User: The target is a nucleotidyltransferase family protein from Cyanophyceae.

Target sequence: MTTRSMKPIAKEEVLAQLKALKPELAQRYGVGQIGVFGSVARNEAHEESDIDVVVQMLPDILKRASLKAELEEKFGRDVDVIRYWHGMNQFLKARIDQEAVYA

Starting nanobody, numbered sequentially along its chain: DVQLVESGGGLVQPGGSLRLSCAASESIVRKFGMAWYRQGPGEQRELVAVISRKGEPVYADSVKGRFTISRDNAKNMVYLLMSNLRPEDTAVYYCNRIYAGPWGQGTQVTVSS

A model of the two together, with the target as the first chain:
């Protein structure tokens, strides 16, 4: 059976882990909403794909870098953490508004 | 397995420099983001700098421009180059993965005239 490292990242598994982590992330980083977008949200992610994460939090580049590192450890792969705010790049904002799935 | 071991601390005059080292197992440094923390007398431990798995650093405002975090995956090392040191930088410095396990002994940095 070939269910090993070639299996795509399951959106539902990522969301379940984010949901379980949410209370700690709120306390440590001030995270409110947290979700996925990009290839994971579209069910197109593969073993080498990054996980694109969108978060509601106050601007704090050190906390965001720490959150990124914690999530990378938990998921065993690269994670991009994007802070959602209304003045962000409009193309990116539109993509997140359309495809993000929140934990 | 080798745990994270901090070294390179010492007594230095204001304006001086030190390079802290963190020796780690190969599987930890290459696989994870790494951080330096510090804890001053009677203070809570605070995050000083983070370096991503790919080597991108981010710093606390209090040390930005004076401290440089780096990694050497070939030697399984993480470094903190501290320059223009001030008495307020006096603390025990610790390296670790983010929210990982127990803390080590750390390395004492004392900035005093």
């Amino acid at each position: 059976m070939t269910t090993r490292s070639m299996k795509p990242i399951a959106k539902e598994e990522v969301l379940a882990q984010l949901k379980a982590l949410k209370p700690e992330l709120a306390q440590r980083y001030g995270v409110g909403q947290i979700g996925v977008f990009g290839s994971v949200a579209r069910n197109e992610a593969h073993e080498e794909s990054d996980i694109d994460v969108v978060v509601q939090m106050l601007p704090d580049i050190l906390k965001r870098a720490s959150l990124k590192a914690e999530l990378e450890e938990k998921f065993g792969r690269d994670v991009d953490v994007i802070r959602y705010w209304h003045g962000m790049n409009q193309f990116l904002k539109a993509r997140i508004d359309q495809e993000a799935v929140y934990a | 397995d080798v745990q994270l071991v901090e070294s390179g601390g010492g007594l230095v005059q204001p304006g001086g420099s030190l390079r802290l080292s963190c020796a780690a197992s190969e599987s930890i440094v290459r696989k994870f983001g790494m951080a330096w923390y510090r804890q001053g007398p009677g203070e809570q431990r605070e995050l000083v700098a983070v370096i991503s798995r790919k080597g991108e650093p981010v710093y606390a405002d209090s040390v930005k421009g004076r401290f440089t975090i780096s990694r050497d995956n070939a030697k399984n090392m993480v470094y903190l180059l501290m320059s223009n040191l001030r008495p307020e930088d006096t603390a025990v410095y610790y390296c670790n993965r983010i929210y990982a396990g127990p803390w080590g002994q750390g390395t004492q940095v004392t900035v005093s005239s």

Model: Every structure here is computed, and every statement about binding is a prediction drawn from a modeled interface, not a measurement.

User: What does Y99Q do in the nanobody's CDR3?

Model: The mutant ranks about level with the starting design, which remains the current lead. Tyr99 rests against the target's Arg28 and Tyr29, whereas glutamine lies against Glu70 and Glu73. The aromatic contacts appear to be replaceable.

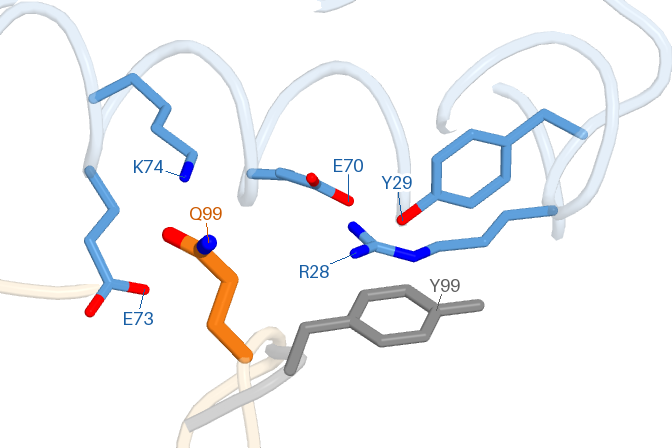
Y99Q near target Arg28, Tyr29, Glu70 and Glu73, with the old side chain gray, the new one orange and target residues blue. Only one of the repeated predictions is pictured each time, with dashes for its possible hydrogen bonds; the text goes by what most predictions agree on, which may be fewer bonds.

User: And F32I, in CDR1?

Model: It comes out ahead in the prediction and becomes the current lead. Both side chains lean on the target's Glu73, but with isoleucine the binder's Val50 also reaches target Ser66. The smaller residue may let the nanobody settle a little differently.

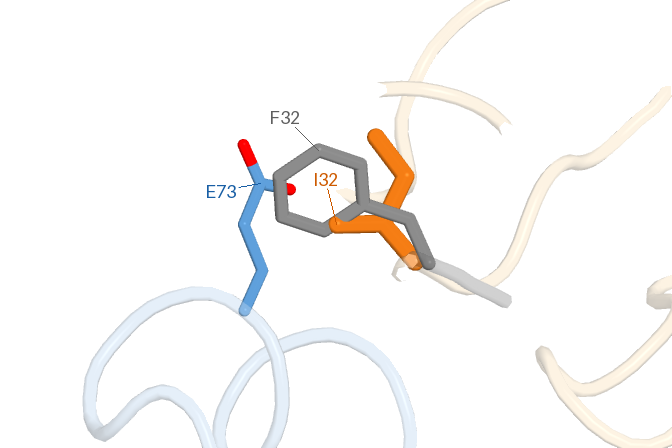
F32I beside target Glu73.

User: How does I98L fare in CDR3?

Model: It ranks lower, so Ile98 stays. Isoleucine meets the target's Ser66, Ala69 and Glu70. Leucine keeps only the first two, and the binder's Val50 loses Ser66. As the two residues are the same size, shape is the likely difference.

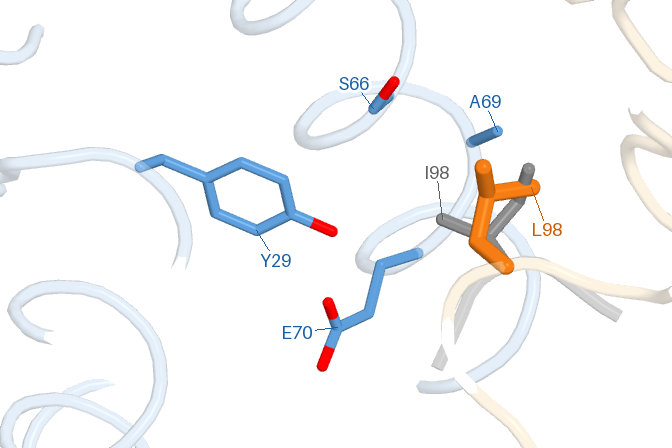
I98L with target Ser66, Ala69 and Glu70.

User: What about S52L in CDR2?

Model: This mutation is predicted to boost binding and joins Ile32 in the current lead. Serine has no stable contact with the target, while leucine reaches Ala65, Lys68 and Ala69. Two alanines and the hydrocarbon stem of a lysine offer a nonpolar patch of helix, which leucine is probably large enough to cover.

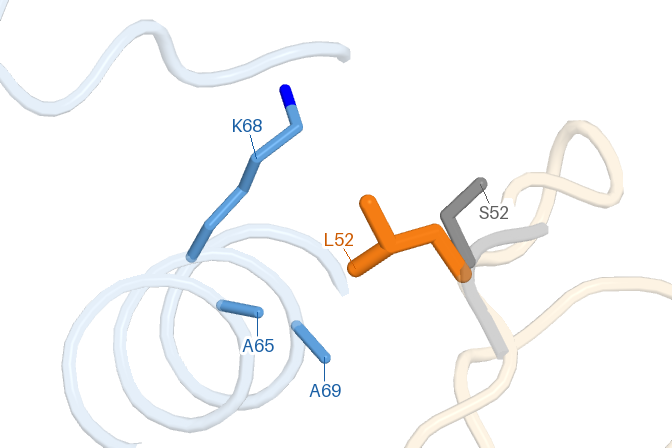
S52L facing target Ala65, Lys68 and Ala69.

User: What happens if I32F restores the phenylalanine?

Model: The ranking is essentially unchanged, and the current lead keeps Ile32. Either residue sits against the target's Glu73. Isoleucine's earlier advantage is not evident with Leu52 present, so it may depend on the rest of the binder.

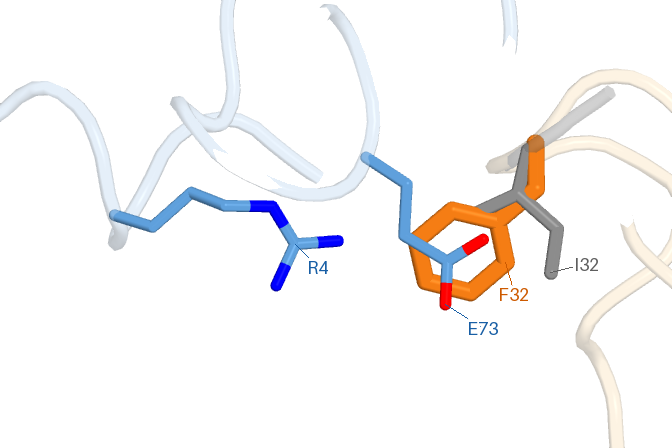
I32F with target Arg4 and Glu73.

User: What does R53I do in CDR2?

Model: It falls far behind in the prediction and is dropped. Arg53 lies along the target's Glu72 and forms salt bridges with both Glu72 and Asp78, while isoleucine only grazes Glu72. The binder's Val50 also loses target Ser66, and Leu52 loses Ala65. Arginine's charge and reach seem to steady the neighboring packing too.

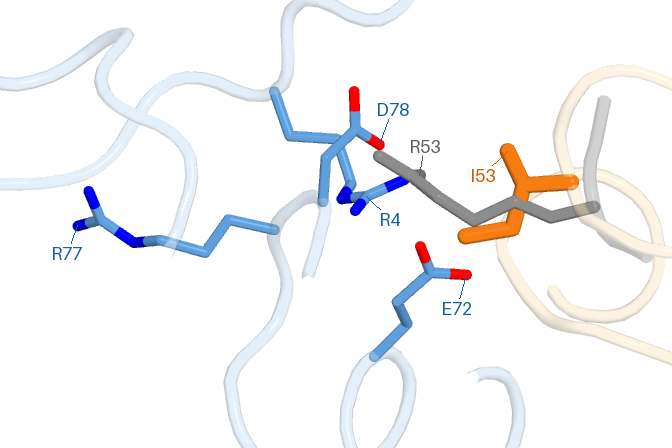
R53I near target Glu72, Arg77 and Asp78.

User: And R97Y, in CDR3?

Model: It is predicted to diminish binding sharply, so Arg97 stays. Arginine forms a salt bridge with the target's Glu73, which a neutral tyrosine cannot reproduce. The mutant has no reliable modeled pose, so its contacts are unknown.

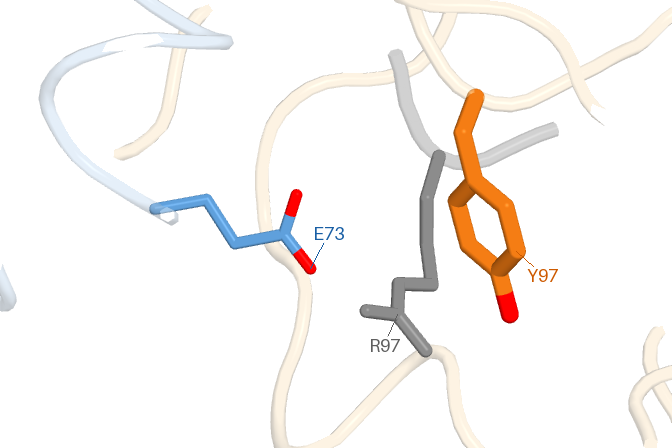
R97Y beside target Glu73.

User: How does histidine do at position 53, in R53H?

Model: It ranks lower than the current lead and is not kept. A hydrogen bond to the target's Asp78 replaces the salt bridges to Glu72 and Asp78, and the binder's Leu52 loses target Ala65. Histidine is shorter and mostly uncharged, but its remaining polar link may explain why it costs less than isoleucine.

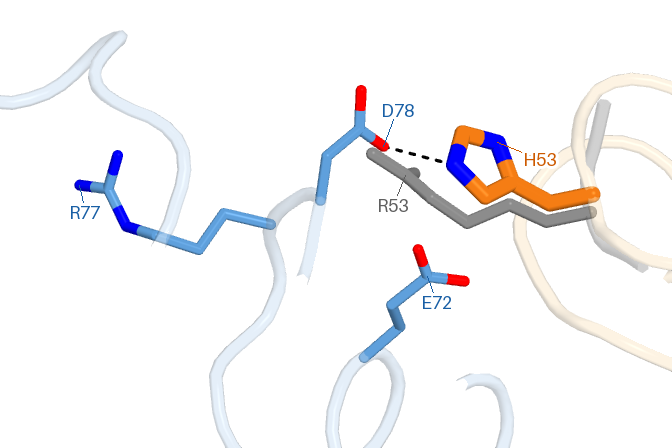
R53H with target Glu72, Arg77 and Asp78.

User: What is the result for R97P?

Model: The mutant comes out far behind in the prediction and is set aside. Proline has no charge to pair with the target's Glu73, and the complex cannot be modeled with confidence. It also constrains the backbone, but tyrosine's similar result points to the missing arginine as the shared cause.

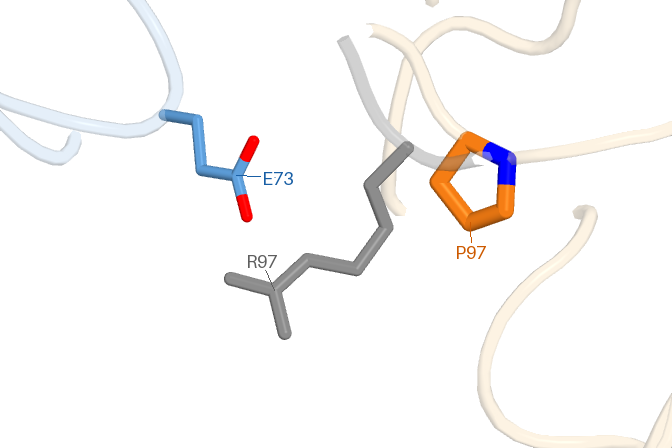
R97P beside target Glu73.

User: What about an acidic residue in CDR3, with Y99D?

Model: Predicted binding diminishes, and Tyr99 stays. Aspartate keeps contact with the target's Arg28, forms a salt bridge with it and hydrogen-bonds to Tyr29. However, it also puts a negative charge near target Glu70, while the binder's Ile98 loses Glu70 and Val50 loses Ser66. Repulsion and lost packing plausibly outweigh the new bonds.

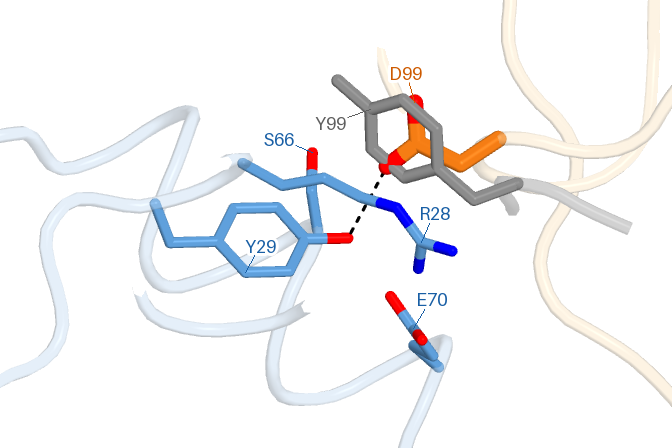
Y99D among target Arg28, Tyr29, Ser66 and Glu70.

User: What does V58A do in CDR2?

Model: It comes out about even in the prediction, and the current lead keeps valine. Val58 touches the target's Ile61, Leu62 and Ala65, whereas alanine reaches only Leu62. The extra hydrophobic contacts seem to contribute little.

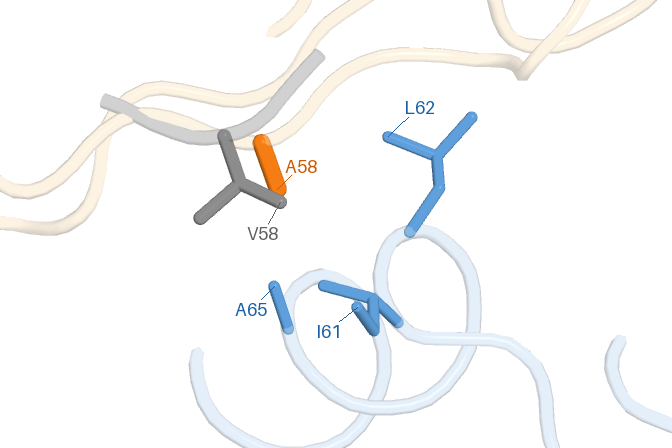
V58A facing target Ile61, Leu62 and Ala65.

User: And R97N?

Model: It ranks far lower, so Arg97 remains. Asparagine is polar but short and neutral, unable to replace the salt bridge to the target's Glu73, and no dependable pose emerges. Aromatic, cyclic and polar replacements fare alike, suggesting that this position needs arginine's positive charge, its length, or both.

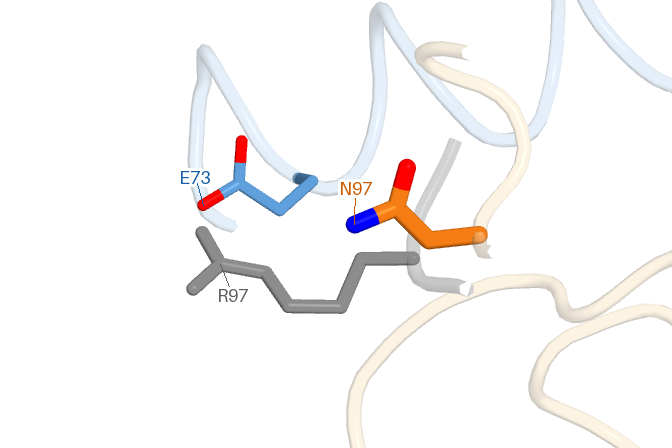
R97N beside target Glu73.

User: How does G33E fare in CDR1?

Model: It is predicted to diminish binding greatly and is not carried forward. Gly33 only brushes the target's Ala69, and the mutant cannot be placed reliably. Glutamate might crowd the helix or be repelled by its acidic residues, but this mutant cannot separate size from charge.

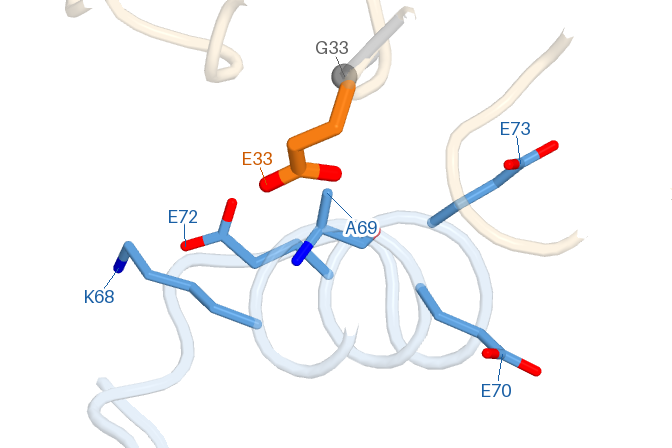
G33E laid onto the earlier design's pose, near target Lys68, Ala69, Glu70, Glu72 and Glu73.

User: What about Y99E?

Model: The prediction puts it far behind the current lead, which is unchanged. Glutamate gives up tyrosine's contacts with the target's Arg28 and Tyr29 and sits close to the like-charged Glu73, while the binder's Val50 loses Ser66. It lacks aspartate's compensating bonds, and the similarly shaped glutamine was tolerated in the starting design, so charge is the likely problem.

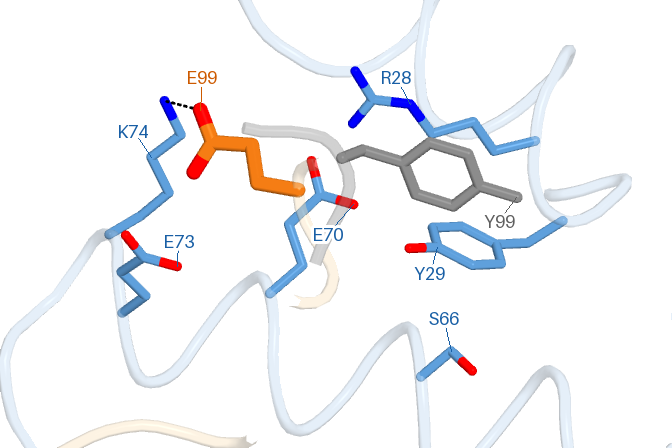
Y99E with target Arg28, Tyr29, Glu70 and Glu73.

User: What happens with I98P?

Model: It ranks higher, and Pro98 enters the current lead. Isoleucine touches the target's Ser66, Ala69 and Glu70, while proline retains only Ala69, so the contacts do not explain the gain. Proline may hold CDR3 in a suitable shape, something leucine would not do.

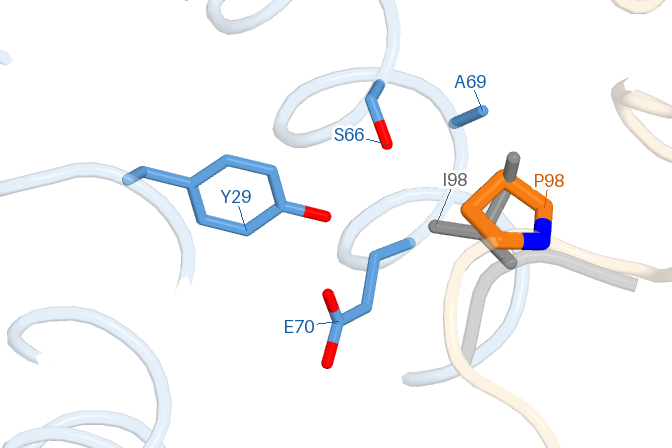
I98P near target Ser66, Ala69 and Glu70.

User: And V50T, in CDR2?

Model: Predicted binding diminishes steeply, so Val50 is retained. Valine nestles against the target's Leu62, Ala65 and Ser66, all of which threonine barely reaches. The swap replaces a methyl with a hydroxyl at nearly the same size, suggesting that this largely nonpolar patch needs a hydrophobic partner.

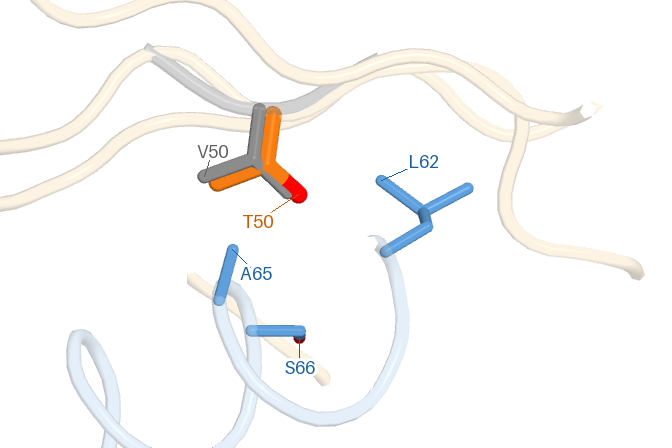
V50T facing target Leu62, Ala65 and Ser66.

User: What does Y99G do?

Model: It comes out ahead in the prediction, and the current lead takes on Gly99. Tyrosine's packing against the target's Arg28 and Tyr29 gives way to faint contact with those two and Glu70. The binder's Pro98 now meets Ser66 and Glu70 as well as Ala69, so glycine's small size or flexibility may help its neighbor settle onto the helix.

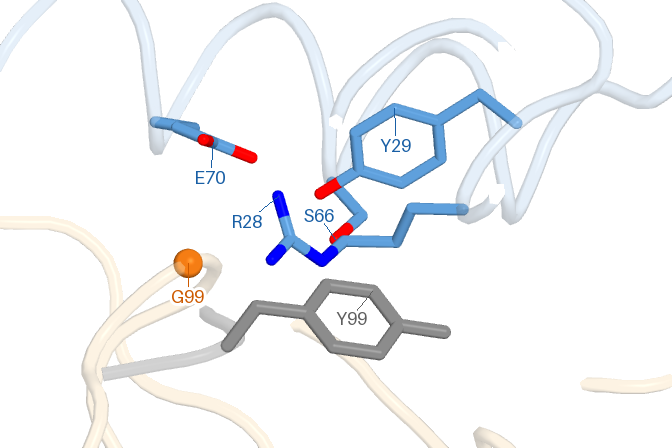
Y99G among target Arg28, Tyr29, Ser66 and Glu70.

User: How does G99F compare?

Model: It ranks lower, and Gly99 stays. Phenylalanine restores the packing on the target's Arg28 and Tyr29 that glycine largely lacks, but the binder's Pro98 loses target Ser66. A ring here seems to cost more in loop fit than it gains in contact.

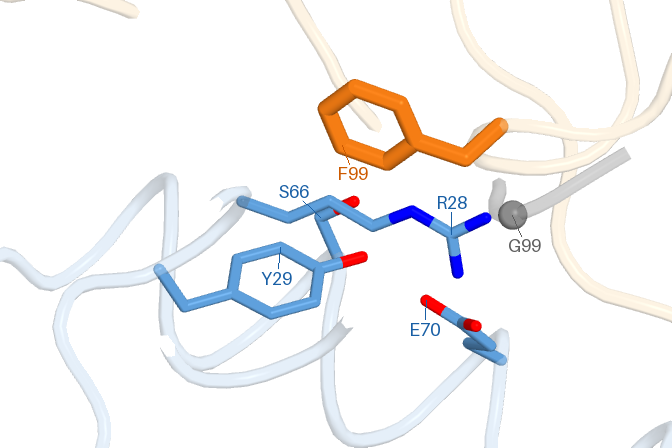
G99F with target Arg28, Tyr29, Ser66 and Glu70.

User: Which design is best overall, and what does this target want from a binder?

Model: The best design carries F32I, S52L, I98P and Y99G. It ranks far higher than the starting nanobody, and its interface is predicted with confidence.

Final sequence: DVQLVESGGGLVQPGGSLRLSCAASESIVRKIGMAWYRQGPGEQRELVAVILRKGEPVYADSVKGRFTISRDNAKNMVYLLMSNLRPEDTAVYYCNRPGAGPWGQGTQVTVSS

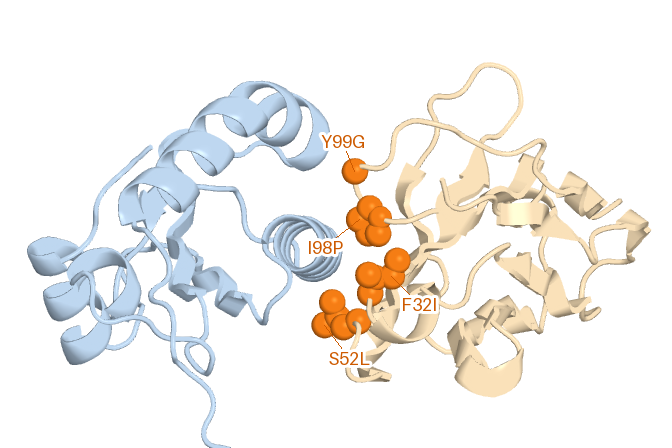
The whole final complex, with the target pale blue, the binder pale orange and side chains that differ from the start as orange spheres.

The predictions favor positive charges facing the target's acidic residues. The binder's Arg97 pairs with Glu73 on the helix, and Arg53 pairs with Asp78 in a loop while lying against Glu72 and Arg77. Every tested replacement of either arginine ranks lower. The binder's Lys54 also pairs with Asp78, though its importance is untested.

They also favor hydrophobic side chains along the target's helix from Leu62 to Ala69, especially the binder's Val50 and Leu52. Framework Leu47, also untested, adds contact with Leu62. Position 58 tolerates valine or alanine, and position 32 accepts isoleucine or phenylalanine once Leu52 is present. In CDR3, proline at 98 followed by glycine at 99 does best, apparently through loop shape.

The predictions argue against acidic residues at binder positions 33 and 99, a polar threonine at 50, leucine at 98 and an aromatic ring at 99 next to Pro98.